Researcher: How does a nanobody grip a surface where acidic side chains surround exposed glycine backbone and a few small nonpolar residues? The target is a helix-hairpin-helix domain-containing protein from Prolixibacteraceae.

Target: MEAKGDDLTKLTGVGPKLAEILVEGGFTSYAEIAAASAEAIQKVLESAGSRYASKDPAPWIEEAKGLA

Starting nanobody, numbered sequentially along its chain: QVQLVESGGGSVQAGGSLRLSCAASGVISSINNYGWFRQAPGKQREFVAAINVKTGISYYADSVKGRFTITRDNAKNTMYLQMDSLKPEDTAVYYCNARVLLSGTRVADYWGQGTQVTVSS

A model of the two together, with the target as the first chain:
Amino acid sequence: MEAKGDDLTKLTGVGPKLAEILVEGGFTSYAEIAAASAEAIQKVLESAGSRYASKDPAPWIEEAKGLA
Amino acid sequence: QVQLVESGGGSVQAGGSLRLSCAASGVISSINNYGWFRQAPGKQREFVAAINVKTGISYYADSVKGRFTITRDNAKNTMYLQMDSLKPEDTAVYYCNARVLLSGTRVADYWGQGTQVTVSS
């Protein structure tokens, strides 16, 4: 067992609820977000509801590369 | 208190297919996501695919999208990774992963021992 997680609220436009959504979808660290396709993150957002489906994950992927 | 056992690894020529299996046991009711990660020689472990237990929605790394498919057997505590159109760069040790939510955004990861996949040209 390995406990881990980065503070995803440091990504621009990611508040506590969106951070929880990303973690529940399987994206728990900057490295994981940086390596993900935008489409993979977008599917997580779509599953969380229409409010999140329109958000663009590309800026988060770019920011995560710098934080990783 | 989660145990994961991978199987199905092996050697295959480029363009071929393999199917990995991961059997879960223990306190499996707490699992939020199942996933596959891989580690090639000289590289860090990287995300490959995941499936969310509640929604059944699958997610893929860009490098495997369209070629790999993650599924769960509804009657068993087993998940699969179907790998098609394999390339030499897919060569790695593949690890089954189970994620449990702890509190806030903290998670606990459980890992299998890994299964070798080798793709030769």

Modeller: Every structure and change in binding here is predicted rather than measured. Each step is compared with the incumbent, the best design so far.

Researcher: What is your verdict on the binder substitution Asp109→Tyr?

Modeller: Neutral; predicted binding is flat, so the start remains the incumbent. This CDR3 residue trades a salt bridge with target Lys4 for packing against Lys4 and Thr28 and a hydrogen bond to Thr28, perhaps an even exchange. Its backbone bond to target Glu2 persists.

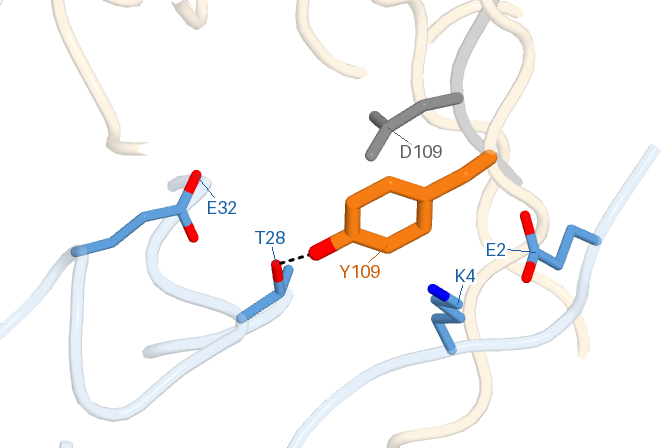
Asp109→Tyr, with the old side chain gray, the new one orange, and target Glu2, Lys4, Thr28 and Glu32 blue. Throughout, dashed lines are the polar contacts of just the one model drawn; some don't hold up in repeat predictions, and the text doesn't count them.

Researcher: Would you expect Arg106→Ile to help engagement?

Modeller: No, it should hinder engagement, and it is dropped. The CDR3 arginine only grazes target Ala3 and Lys4, and the variant cannot be placed reliably, so contacts leave this unexplained.

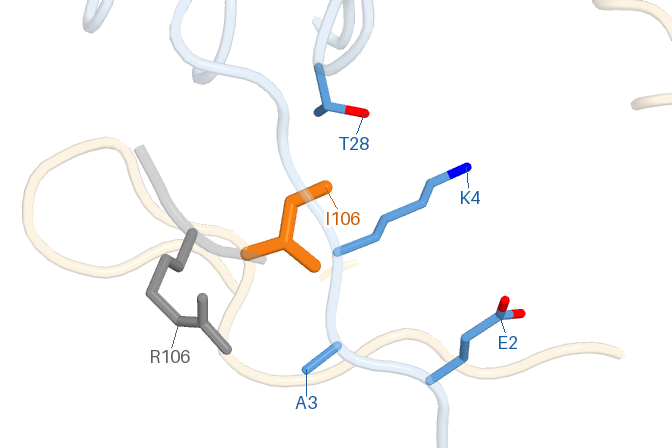
Arg106→Ile, overlaid on the incumbent's pose, near target Glu2, Ala3, Lys4 and Thr28.

Researcher: Is Thr55→Tyr + Gly104→Asn + Arg106→Leu predicted to bind more tightly than the incumbent?

Modeller: Yes, more tightly in the model, and all three carry forward. In CDR2, Thr55 has no lasting contact, whereas tyrosine hydrogen-bonds to target Glu24 and lies against Gly25, Val44, Ser47 and Ala48. In CDR3, Asn104 and Leu106 firm up glancing contacts with target Glu20 and Lys4, respectively. The ring plausibly buries useful surface, but its share is not isolated.

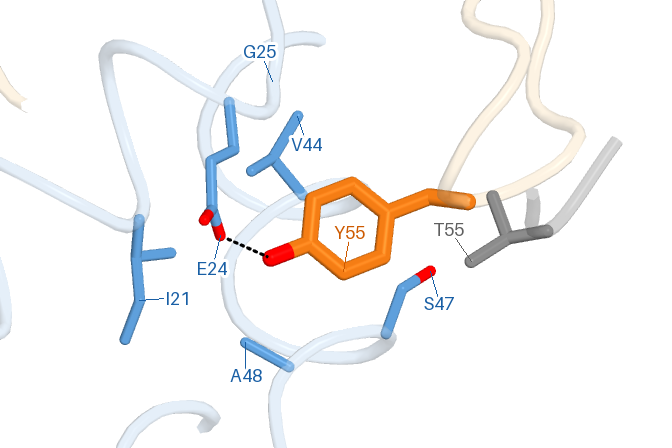
Thr55→Tyr among target Ile21, Glu24, Gly25, Val44, Ser47 and Ala48.

Researcher: Does Asn52→Ser + Leu106→Tyr impair binding?

Modeller: Yes, predicted binding is impaired, so neither stays. In CDR2, Asn52 hydrogen-bonds to the backbone of target Glu24 and Gly25; serine keeps only the Glu24 bond. Binder residue 106 shifts from target Lys4 to Ala3. Either change could be responsible.

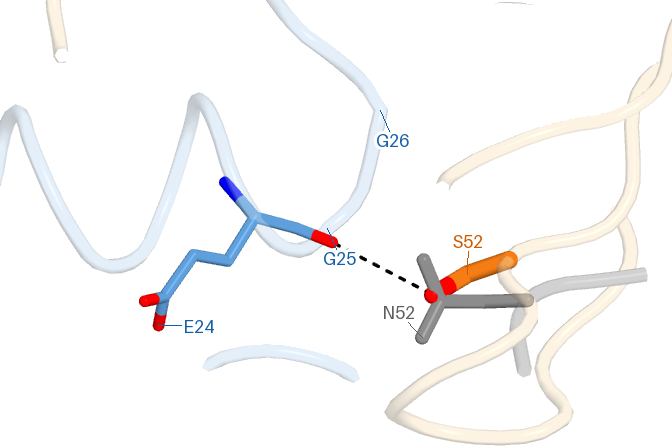
Asn52→Ser beside target Glu24, Gly25 and Gly26.

Researcher: How would you judge Ile28→Thr + Asn52→Ile + Ser58→Thr?

Modeller: Neutral; computed binding is about level, and the incumbent stands. Residue 28 in CDR1 has no stable contact either way. Ile52 gives up the hydrogen bonds but still rests on target Gly25, while Thr58 in CDR2 preserves a backbone bond to target Lys43. Binder Lys65 loses its salt bridge to target Glu39.

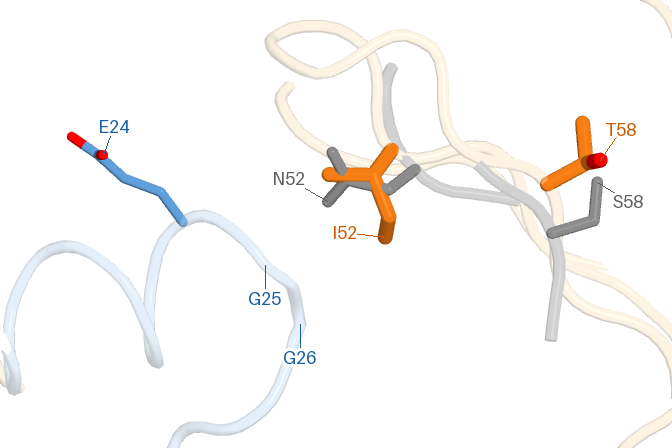
Asn52→Ile + Ser58→Thr with target Glu24, Gly25 and Gly26.

Researcher: Should Asn52→Ser + Asn104→Gly + Asp109→Asn help the binder engage?

Modeller: No, it is expected to hinder, and is discarded. Ser52 merely brushes target Glu24, Gly104 lets go of target Glu20, and Asn109 lacks the salt bridge to target Lys4. Any of these losses might contribute.

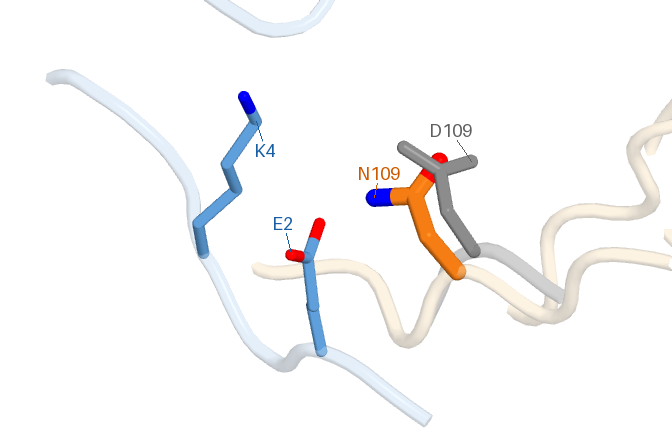
Asp109→Asn near target Glu2 and Lys4.

Researcher: Does Asn52→Ile alone give tighter modelled binding?

Modeller: Yes, it is predicted to be far tighter, and becomes the incumbent. Hydrogen bonds to the backbone of target Glu24 and Gly25 disappear, while packing against Gly25 remains. Binder Ile57 gains contact with target Ser47, and binder Tyr59 with target Val44. I infer that a medium-sized aliphatic group fits over this glycine better than an amide. The earlier companions, Thr28 and Thr58, apparently mask that benefit, singly or together.

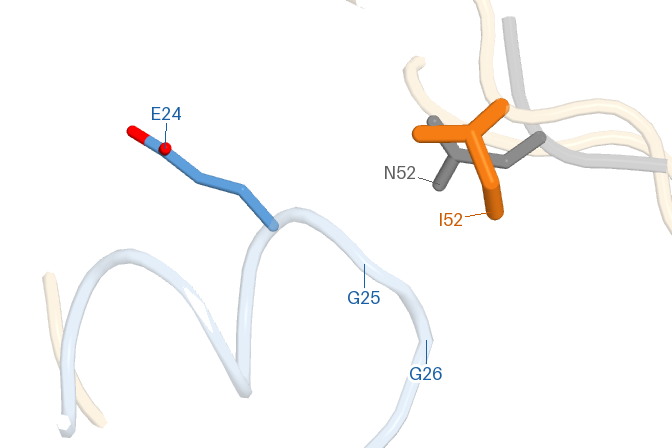
Asn52→Ile facing target Glu24, Gly25 and Gly26.

Researcher: Is binding impaired by Ile52→Tyr + Arg99→Lys?

Modeller: Yes, severely in the prediction, so both are dropped. Tyr52 adds contact with target Glu24 and Val44, but binder Tyr55 loses its hydrogen bond to that glutamate. In CDR3, lysine retains arginine's salt bridge to target Glu32 but not its bond to the Gly26 backbone or its Thr28 contact. Crowding and loss of arginine's branched hydrogen-bonding tip are both plausible causes.

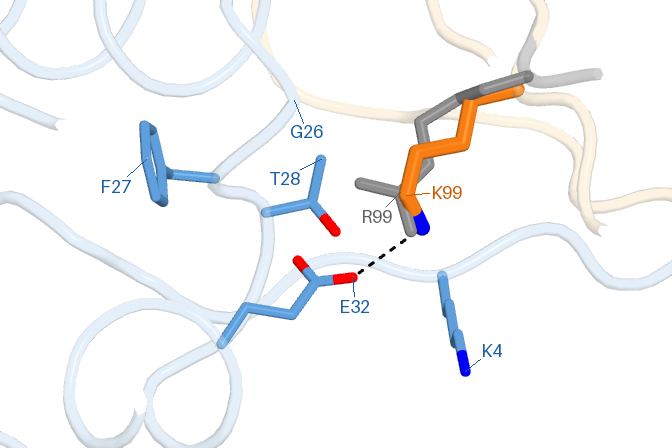
Arg99→Lys with target Lys4, Gly26, Phe27, Thr28 and Glu32.

Researcher: What verdict does Ile52→Phe get?

Modeller: Very unfavourable; predicted binding falls sharply, and isoleucine stays. The ring extends from target Gly25 onto Gly26, whose backbone loses its bond to binder Arg99. Being nonpolar seems insufficient here: size and shape probably matter too.

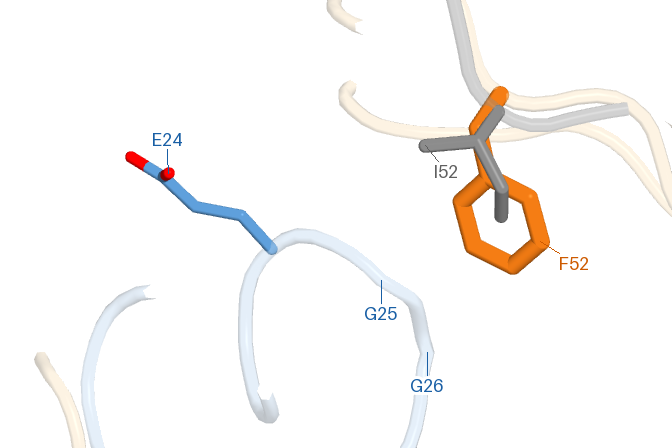
Ile52→Phe beside target Glu24, Gly25 and Gly26.

Researcher: Would you expect Asn33→Asp + Asp109→Asn to help?

Modeller: Yes, it should help, and both join the incumbent. Residue 33 in CDR1 only skims the target before and after. Asn109 forfeits the salt bridge to target Lys4 but removes a negative charge near target Glu2 and Glu32, and settles against Glu2. Reduced repulsion is plausible, though neither substitution is isolated.

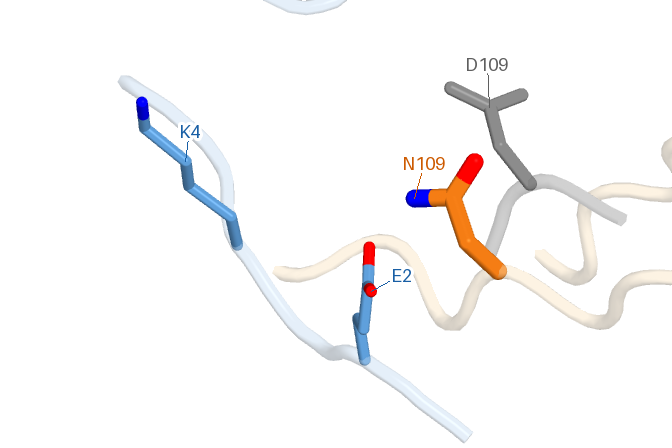
Asp109→Asn with target Glu2 and Lys4.

Researcher: Is Tyr55→Leu + Arg99→Leu + Val107→Gln modelled as binding more tightly?

Modeller: No, predicted binding is far weaker, and none is kept. No dependable pose emerges. The substitutions remove the ring near target Val44, the charge paired with target Glu32, and the CDR3 valine against target Thr28, but their costs cannot be separated.

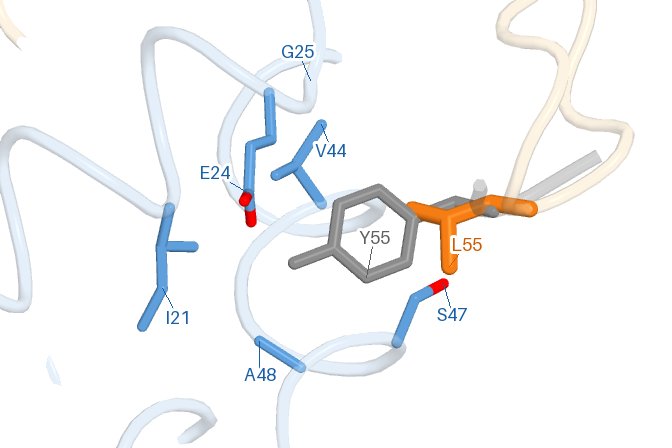
Tyr55→Leu, overlaid on the incumbent's pose, among target Glu24, Gly25, Val44, Ser47 and Ala48.

Researcher: Does Tyr55→Arg + Leu102→Val impair binding?

Modeller: Yes, computed binding suffers greatly, so the incumbent holds. Arg55 hydrogen-bonds to target Ser47 and touches Ala48, but abandons Glu24, Gly25 and Val44. In CDR3, residue 102 loses only a faint contact with target Ala3. That suggests, without proving, that the lost aromatic packing matters.

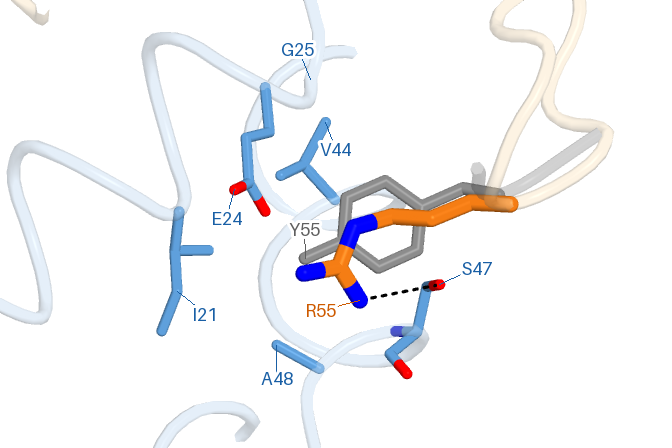
Tyr55→Arg among target Glu24, Gly25, Val44, Ser47 and Ala48.

Researcher: How do you rate Asn32→Arg + Thr105→Tyr?

Modeller: Strongly unfavourable; modelled binding drops steeply, and both are rejected. In CDR1, residue 32 switches its hydrogen bond from the backbone of target Glu24 to that of Val23. In CDR3, Tyr105 stays against target Asp6 and Asp7 and adds a backbone bond to Gly5. However, binder Arg99 loses its bonds to target Gly26 and Thr28, perhaps displaced by the added bulk.

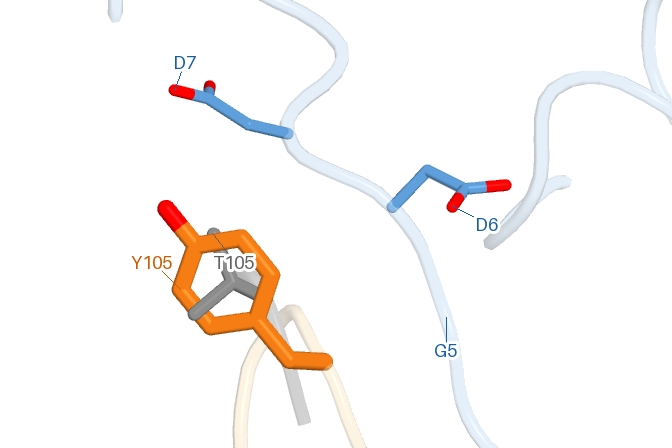
Thr105→Tyr near target Gly5, Asp6 and Asp7.

Researcher: Would Asn32→Trp + Ile52→Asp + Leu101→Arg aid engagement?

Modeller: No, it is expected to hinder badly, and is set aside without a trustworthy pose. In the incumbent, Asn32 bonds to target Glu24, Ile52 covers target Gly25, and Leu101 in CDR3 touches target Val23 and Glu24. Adding bulk and charge to these close contacts may be costly.

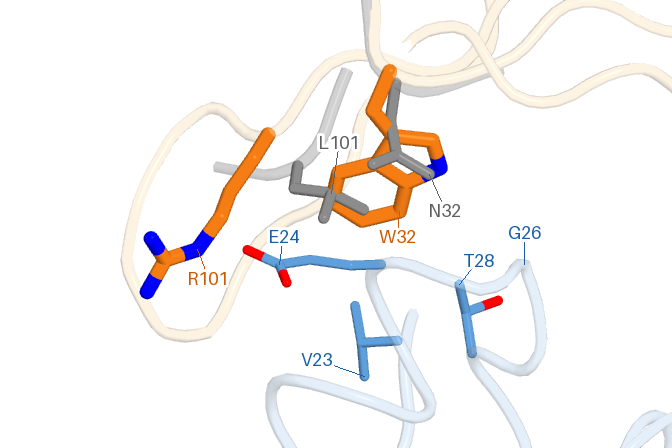
Asn32→Trp + Leu101→Arg, overlaid on the incumbent's pose, near target Val23, Glu24, Gly26 and Thr28.

Researcher: Is the Asn109→Val variant predicted to bind more tightly?

Modeller: No, about as tightly in the model, so asparagine remains. Valine loses the packing against target Glu2 but keeps the backbone hydrogen bond, which may matter more than the side chain.

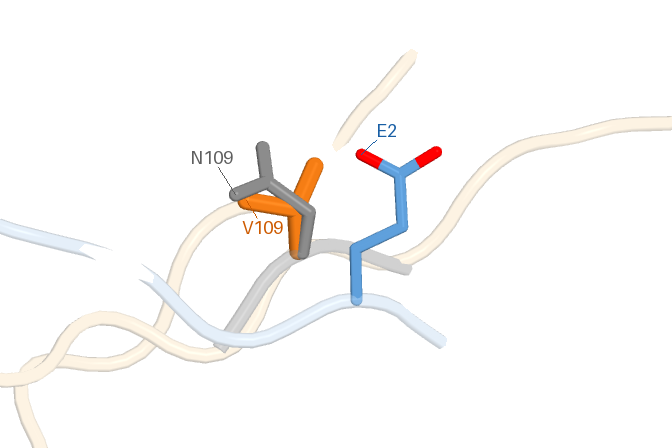
Asn109→Val beside target Glu2.

Researcher: Does Ile52→Ser + Leu106→Arg + Val107→Leu harm binding?

Modeller: Yes, predicted binding is heavily impaired, and none carries forward. Ser52 still touches target Gly25, with less nonpolar surface to offer. Arg106 exchanges packing against target Ala3 and Lys4 for a Glu2 salt bridge, and residue 107 moves its backbone pairing from target Lys4 to Ala3. Poorer packing and shifted pairing could both contribute.

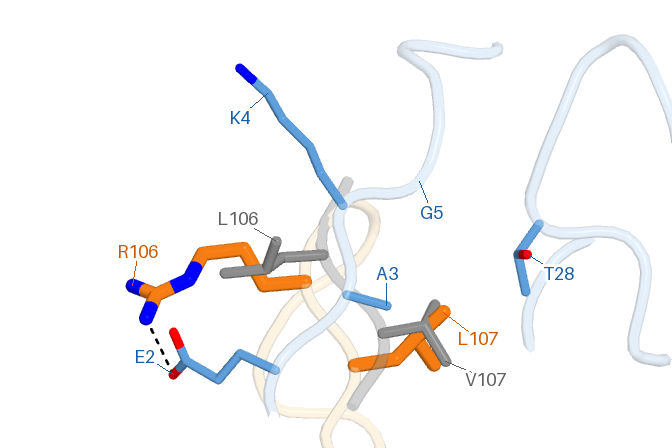
Val107→Leu + Leu106→Arg with target Glu2, Ala3, Lys4, Gly5 and Thr28.

Researcher: Which design is best overall?

Modeller: The one carrying Asn33→Asp + Asn52→Ile + Thr55→Tyr + Gly104→Asn + Arg106→Leu + Asp109→Asn. It is predicted to bind far better than the start, with moderate confidence in its interface.

Its sequence: QVQLVESGGGSVQAGGSLRLSCAASGVISSINDYGWFRQAPGKQREFVAAIIVKYGISYYADSVKGRFTITRDNAKNTMYLQMDSLKPEDTAVYYCNARVLLSNTLVANYWGQGTQVTVSS

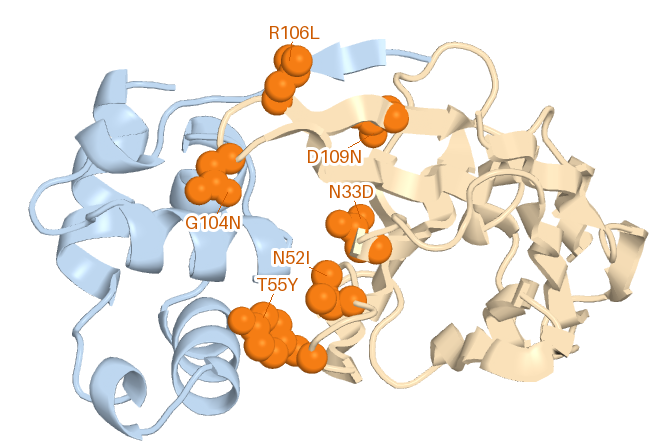
The final complex, target pale blue and binder pale orange, with side chains that differ from the start as orange spheres.

Researcher: What does this target want from a binder?

Modeller: The predictions favour close packing around target Glu24, Gly25 and Val44. Isoleucine at binder position 52 has the clearest support. Tyrosine at 55 also appears valuable, though that evidence comes from combined substitutions, as it does for Asp33, Asn104 and Leu106. Binder Asn32 and Leu101 complete the contact with target Glu24.

In CDR3, they favour Arg99 linking target Gly26, Thr28 and Glu32, and backbone pairing of binder residues 107 and 109 with target Lys4 and Glu2. Position 109 tolerates varied uncharged side chains. They disfavour phenylalanine at 52 and isoleucine at 106. With less certain attribution, they also argue against serine, aspartate or tyrosine at 52, bulky residues at 32, and replacing binder Tyr55, Arg99 or Val107.